Nanobody mutants against a bacterial stress-response A/B barrel protein

The residue that stands out at this site is an aspartate, set on a helical surface among mostly hydrophobic neighbours. It belongs to the target, a bacterial stress-response A/B barrel domain-containing protein, and the binder facing it is a 118-residue nanobody. All structures and binding effects here are computed, not measured, and reflect how a structure prediction model judges the interface.

Target sequence: MIRHCVFIRFKPTISPAYKAELFNEIDSLKDRLPGMAAVHIGTNVSPEEGMDKGFGDGFIVDFEDSFSRDAYLADPEHRETGARLVAAAEGGIAGILVYDLETDD

Starting nanobody: EVQLVESGGGVVQPGGSLRLSCAASGFLSNFNQAYWYRQAAGIERELIATINSDGDANYVDSVKGRFTISRDNSENTMYLQMNSLRAEDTGLYYCARIDFLFFAADYWGQGTLVTVSS

Backbone model:
């Protein structure tokens, strides 16, 4: 399994409704893309608040394998939503942290 | 600008082999991934193989064990070795390179036709 972790430092002008719209677009891809098993959306709830570096919002996508993750990254709808995420992030790509974990399932 | 040119397509019998090449013209800096797609008539393009800068390759189930993607960074070229070809492998084969950091530019070839028929 691949856990694709995306954490975002949004610009202060981005509304909670717009954040939800972008994340729901990502979630909806699991209905169409094979091997996209789950999407976990949320905000940072850690009591270690000084440690998130401002990346207070994000999502995690569970993929069955690396090919499913690669197909997701290449998908035109994902790429369109991704561009809007970059535009909404503080400093563009500097406000997006991406980390992929390979785990045993 | 960067252009990708596929070559190596042709007509083969079932069980046969072909090696496709994808050469890039122009300067290509730091890719994360390169791709092969195929498109049968009347069907949307299907991603079939990926390779990252470390040479790690991934395949759709229908081609695993039969196709091998590889790259030669010194020549800025990638390849698809296609073995044990089947009639359902017939289609137009495209290479692509996508810059995920900006979601901006992708580079596509024009395609090379592979026909598997007896």
């Amino acid at each position: 399994m691949i856990r694709h972790c995306v954490f975002i430092r949004f610009k202060p002008t981005i509304s909670p409704a717009y954040k939800a719209e972008l994340f729901n677009e990502i979630d909806s891809l699991k209905d169409r893309l094979p091997g996209m098993a789950a999407v976990h959306i949320g905000t940072n709830v850690s009591p270690e608040e000084g440690m998130d570096k401002g990346f207070g919002d994000g999502f995690i996508v569970d993929f069955e394998d690396s090919f499913s993750r690669d197909a997701y990254l290449a998908d035109p709808e994902h790429r369109e939503t991704g561009a809007r995420l970059v535009a909404a992030a503080e400093g563009g790509i500097a406000g997006i942290l991406v980390y992929d974990l390979e785990t045993d399932d | 600008e960067v252009q990708l040119v596929e070559s190596g397509g042709g007509v083969v019998q079932p069980g046969g082999s072909l090696r496709l090449s994808c050469a890039a013209s122009g300067f290509l800096s730091n890719f994360n991934q390169a791709y092969w797609y195929r498109q049968a008539a009347g069907i949307e393009r299907e991603l079939i193989a990926t390779i990252n800068s470390d040479g790690d390759a991934n395949y759709v189930d229908s081609v695993k064990g039969r196709f091998t993607i590889s790259r030669d960074n010194s020549e800025n070229t990638m390849y698809l070795q296609m073995n044990s070809l089947r009639a359902e492998d017939t289609g137009l084969y495209y290479c692509a390179r996508i810059d995920f950091l900006f979601f901006a530019a992708d580079y596509w070839g024009q395609g090379t036709l592979v026909t598997v028929s007896s």

Numbering runs sequentially along each chain, with no antibody scheme. The aspartate is target D70, and in the starting model it forms hydrogen bonds with binder Q33 in CDR1 and T50 and N58 in CDR2. Binder Y35 lies against target A74, while framework residues L47 and V60 cover target F67. CDR3 reaches target L73, A74, R79 and V86. Each mutant is built on the best design so far and compared with it.

1. Mutant T50->H, predicted effect: strongly unfavorable for binding. Binder T50 in CDR2 sits against target D70 and hydrogen bonds to it. With histidine there, the nanobody cannot be placed reliably, so there are no new contacts to read. A likely explanation is that the ring is too bulky for a spot that suits a small hydroxyl side chain. T50 stays.

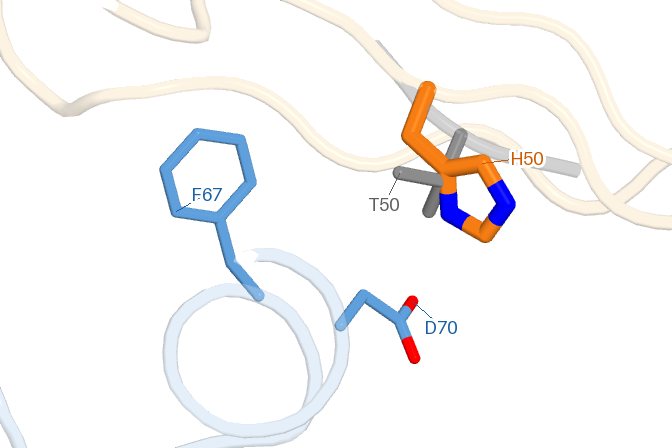
Binder edit T50->H beside target F67 and D70, with the old side chain in gray, the new one in orange and target residues in blue. Dashes in these pictures mark polar contacts in a single prediction; some don't hold up in repeat predictions, and the text doesn't count them.

2. What T50->V with F102->L does, basically, is reduce predicted binding. Valine has nearly the shape of threonine and still touches target D70, but it has no hydroxyl to bond with, and binder Q33 loses its hydrogen bond to D70 too. Position 102 in CDR3 makes no lasting contact with either side chain. The lost bonds are the likelier cause, though neither edit is tested alone. Both are dropped.

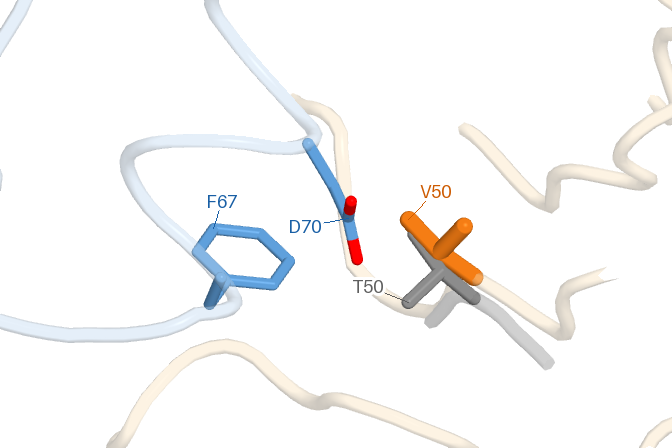
Binder edit T50->V with target F67 and D70.

3. The I98->V plus F100->Y mutant looks like a worse binder in the model than the best design so far. In CDR3, I98 touches target A74 and R79, whereas the shorter valine reaches only R79. Tyrosine at 100 rests on target L73 just as phenylalanine does. The cost could come from thinner packing at 98 or from a hydroxyl near a hydrophobic patch. The starting design stands.

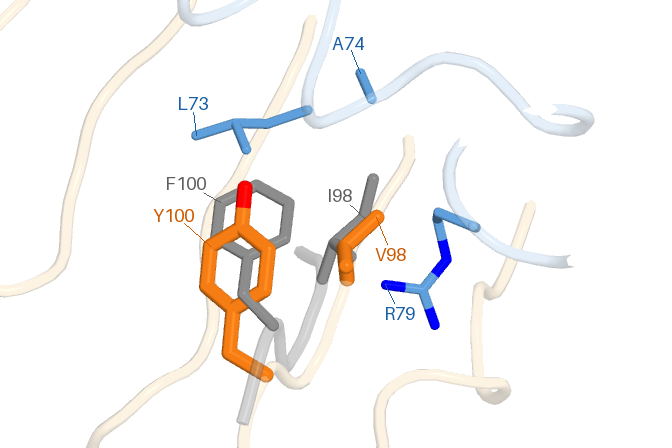
Binder edits I98->V and F100->Y with target L73, A74 and R79.

4. Mutant T50->H with F103->N, computed effect: very unfavorable for binding. Before the edits, binder T50 bonds to target D70 and F103 in CDR3 leans on target V86; afterwards there is no trustworthy complex. Asparagine seems a poor partner for valine, but T50->H causes a large drop by itself, so this says little about position 103. Neither edit is kept.

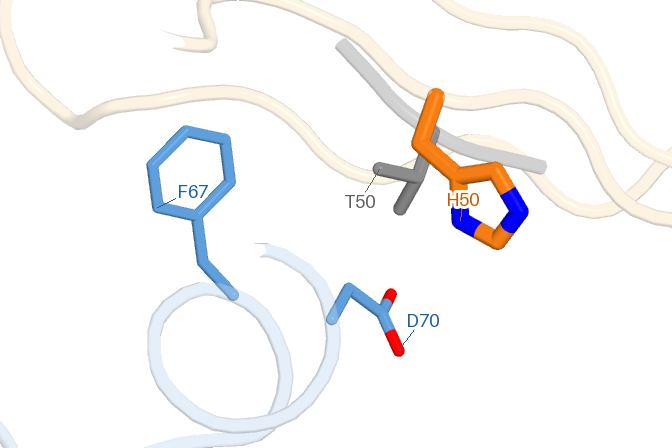
Binder edit T50->H next to target F67 and D70.

5. What A104->F does, basically, is leave predicted binding as it was. The alanine in CDR3 only grazes target R79, while phenylalanine spreads across R79, G82 and A83. Glycine and alanine leave room on a helix face for a ring, so the fit makes chemical sense, and the contacts don't explain why it brings no clear gain. The starting design remains the best so far.

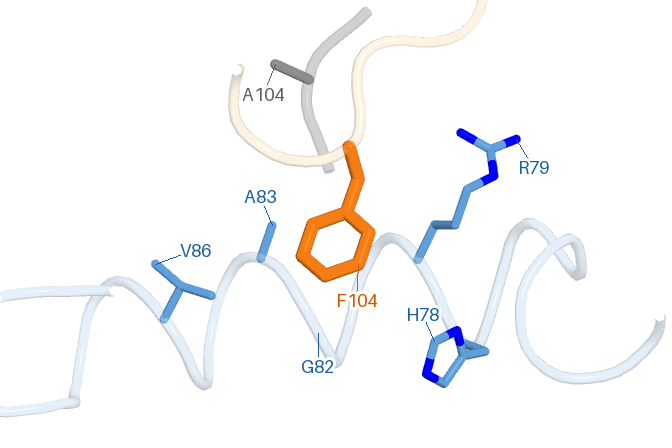
Binder edit A104->F with target H78, R79, G82, A83 and V86.

6. The A104->F plus D106->I mutant is predicted to be a better binder than the best design so far. F104 now lies against target H78, R79, G82 and A83, with a backbone hydrogen bond to R79. Isoleucine at 106, also in CDR3, gives up the aspartate's salt bridge to R79 but keeps touching that residue, and binder L101 picks up target I93. Since A104->F alone is neutral, D106->I makes the difference here, although it may need the phenylalanine beside it. Arginine has a long hydrocarbon stem, and covering it may be worth more than a salt bridge. Both edits carry forward.

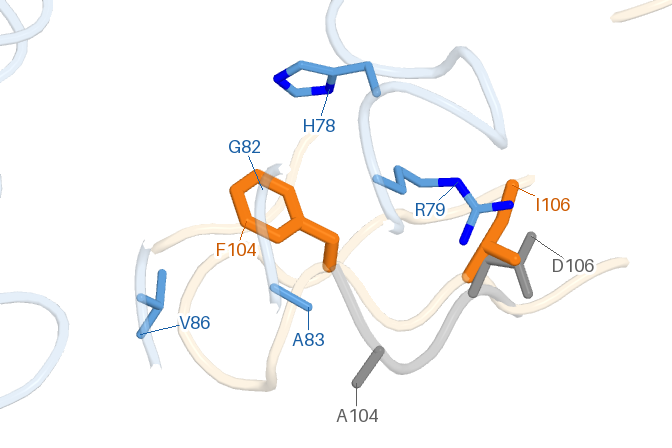
Binder edits A104->F and D106->I, with the old binder laid onto the new pose, beside target H78, R79, G82, A83 and V86.

7. Mutant Q33->N, expected effect: neutral for binding. Asparagine is one carbon shorter than glutamine, and this CDR1 position loses its hydrogen bond to target D70 and has no regular contact left. Meanwhile binder T50 gains a contact with target F67. Either that compensates, or the bond from Q33 contributes little. The design keeps Q33.

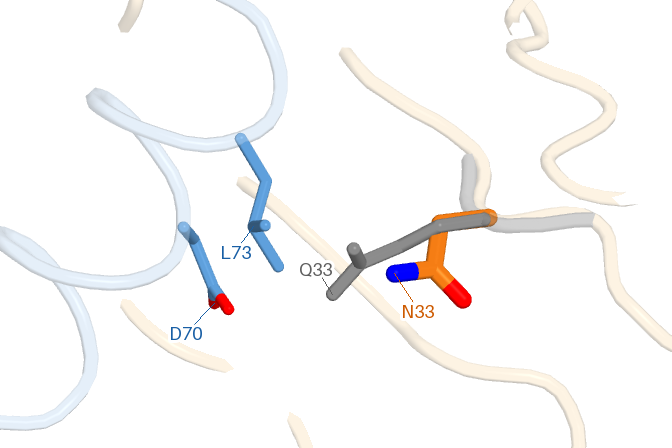
Binder edit Q33->N with target D70 and L73.

8. What I98->L does, basically, is boost predicted binding. Isoleucine touches target A74 and R79, while leucine in this model meets target L73. Binder Y35 also gains a hydrogen bond to the backbone of target D70, though L101 loses its packing against target I93. The two side chains are the same size, so the benefit presumably comes from shape, with the branch one carbon further out letting the surfaces settle differently. L98 carries forward.

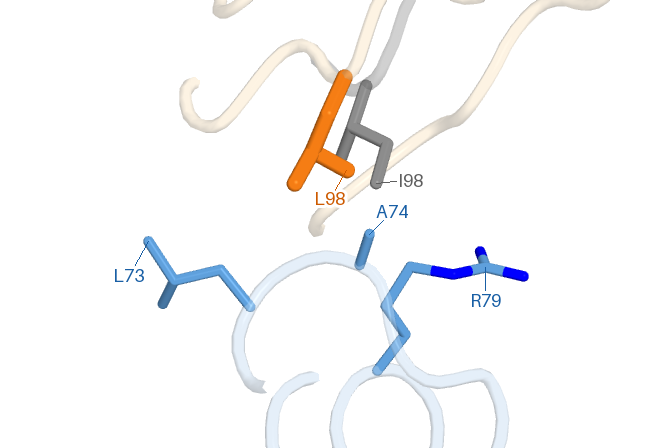
Binder edit I98->L with target L73, A74 and R79.

9. The T50->R plus N58->D mutant looks, by prediction, like a far worse binder than the best design so far. Both original CDR2 residues hydrogen bond to target D70, and N58 also lies along target S66 and F67. The model finds no convincing placement for the mutant. Arginine might seem a natural partner for aspartate, but it is probably too long here, and D58 would put a negative charge beside D70. The blame can't be divided, and both edits are dropped.

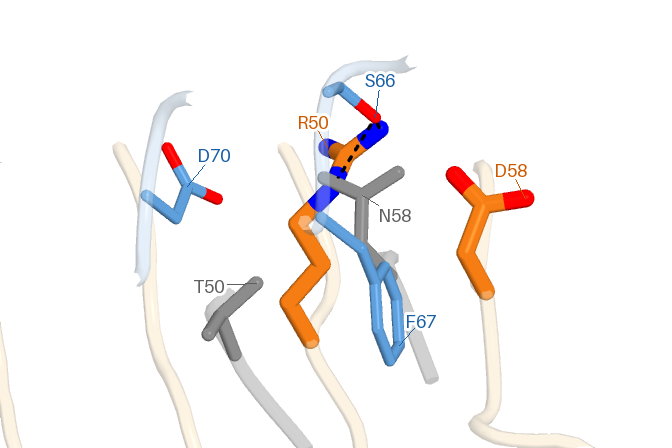
Binder edits T50->R and N58->D with target S66, F67 and D70.

10. Mutant Q33->H with T50->H, modelled effect: heavily unfavorable for binding. Two of the binder's hydrogen bond partners for target D70 become rings, and the bound arrangement turns uncertain. That agrees with the other H50 mutants and with the idea of crowding near D70, but it gives no separate verdict on H33. Neither edit is kept.

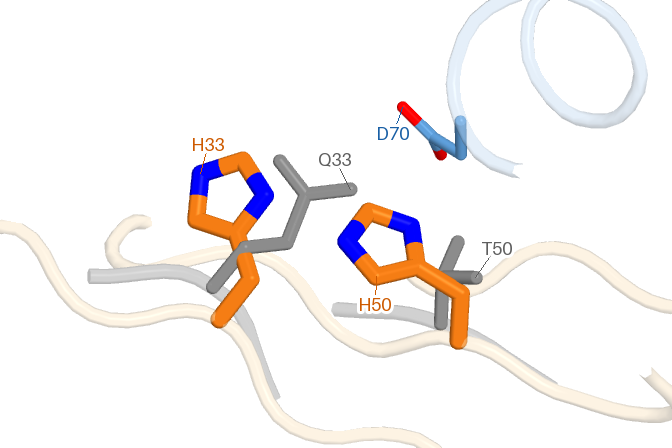
Binder edits Q33->H and T50->H around target D70.

11. What N30->S does, basically, is leave computed binding about where it was. Neither side chain at this CDR1 position is in steady contact with the target. Elsewhere, binder L101 regains target I93 and binder F103 adds target A87, but those contacts bring no clear advantage. The best design so far is unchanged.

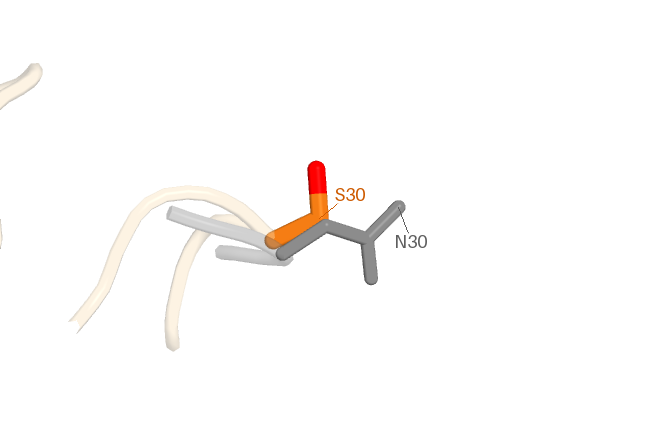
Binder edit N30->S, with no target residue near enough to be drawn.

12. The N58->I plus F104->T mutant looks like a much poorer binder in the model than the best design so far. Binder N58 bonds to target D70 and touches S66 and F67, while F104 covers target H78, R79 and G82. The mutant has no dependable pose to compare. Isoleucine cannot make the side-chain hydrogen bond and threonine offers much less surface than a ring, so either or both could be responsible. Both are dropped.

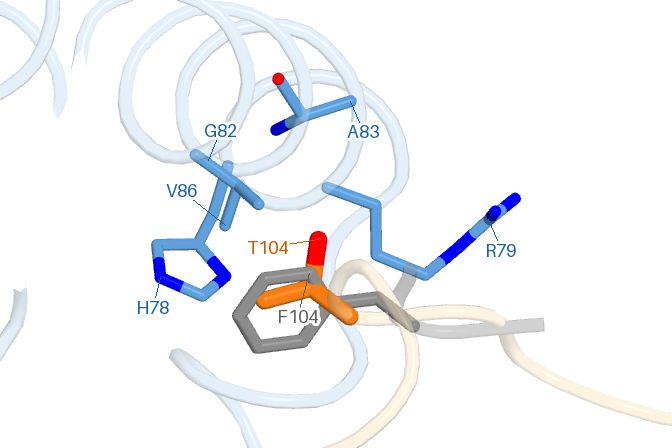
Binder edit F104->T with target H78, R79, G82, A83 and V86.

13. Mutant L101->E, predicted effect: neutral for binding. The CDR3 leucine only brushes target I93, and glutamate does the same. When a charge can replace a hydrophobic side chain this cheaply, the position probably sits at the rim of the interface with access to water. L101 stays.

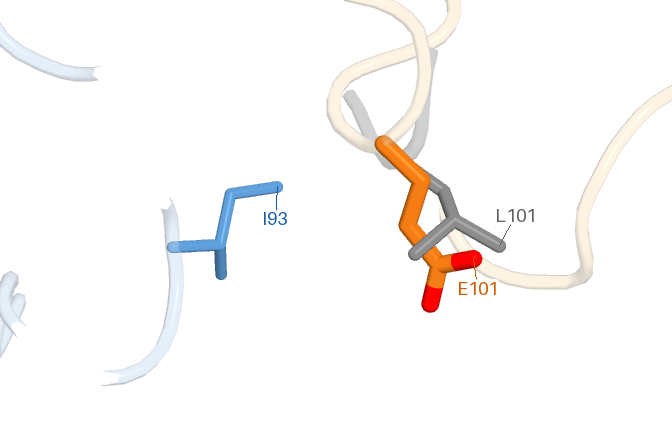
Binder edit L101->E with target I93.

14. What Q33->K with N58->T does, basically, is cut predicted binding sharply. Both edits replace hydrogen bond partners of target D70, and the model no longer settles on a binding mode. Lysine has the complementary charge but may not fit, and threonine may be too short to stand in for asparagine. Their effects can't be separated, and neither is kept.

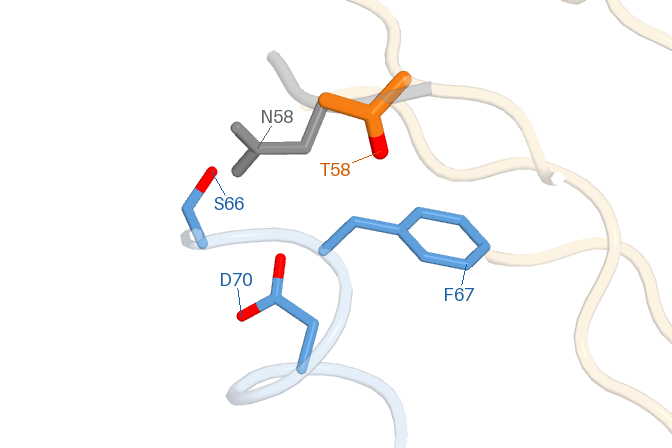
Binder edit N58->T with target S66, F67 and D70.

15. The I106->L mutant is predicted to bind neither better nor worse than the best design so far. Both side chains rest against target R79. Unlike position 98, this one appears indifferent to where the chain branches, perhaps because either shape covers the arginine's stem. I106 stays.

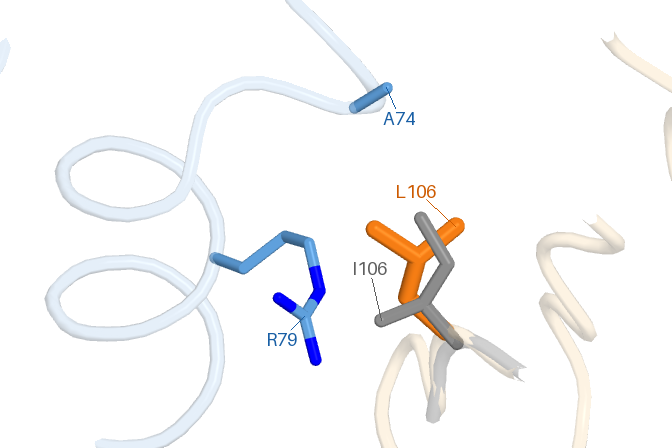
Binder edit I106->L with target A74 and R79.

16. Mutant N30->S with F102->N, computed effect: favorable for binding. Neither position 30 in CDR1 nor 102 in CDR3 holds a contact with the target, before or after. Binder L101 regains target I93, but that also happens with N30->S alone, which is neutral. The comparison points to F102->N, by itself or together with S30. The contacts don't explain the gain, and an effect on loop shape is only a guess. Both edits are kept.

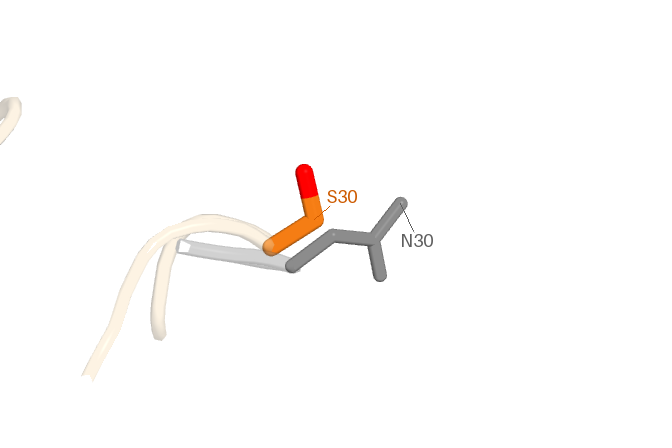
Binder edit N30->S, with no target residue within drawing range.

The best design overall is mutant 16, which carries N30->S, I98->L, F102->N, A104->F and D106->I. It is predicted to bind far better than the start, and its interface is modelled with confidence.

Final nanobody: EVQLVESGGGVVQPGGSLRLSCAASGFLSSFNQAYWYRQAAGIERELIATINSDGDANYVDSVKGRFTISRDNSENTMYLQMNSLRAEDTGLYYCARLDFLNFFAIYWGQGTLVTVSS

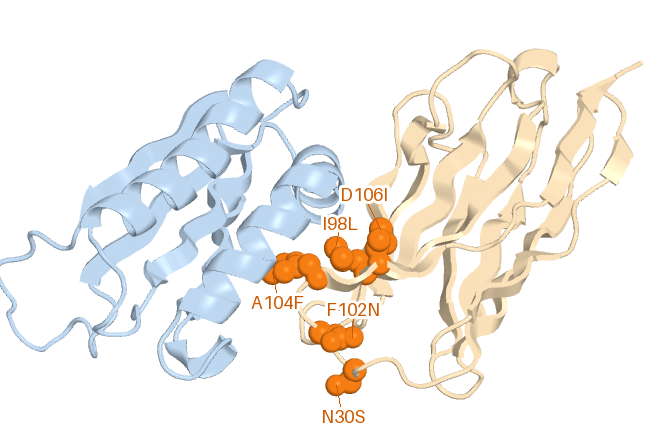
The whole final complex, with the target in pale blue, the binder in pale orange and the side chains that differ from the start as orange spheres.

So what does this target want? Around target D70, the predictions favor compact, neutral hydrogen bond donors. The case is clearest for binder T50. N58 looks important too, though it is only ever changed alongside another residue, while Q33 can be shortened with little effect. Binder Y35 bonds to the D70 backbone, and framework L47 and V60 cover target F67, but none of those three is varied.

Across the rest of the site, the predictions favor a hydrophobic CDR3 face. In the final model, binder L98 meets target L73, A74 and R79, F100 meets L73, and F103 meets A83, V86 and A87. Target R79 is best served by binder F104 together with isoleucine or leucine at 106, even at the price of a salt bridge. Binder position 101 tolerates a charge, and the best design has small polar residues at 30 and 102, away from the target.

The main thing to avoid is a bulky side chain at binder position 50. Mutants that remove its hydroxyl, replace N58 or bring charged residues next to target D70 also fare poorly in the predictions, as does V98 combined with Y100, although all of that evidence comes from paired edits.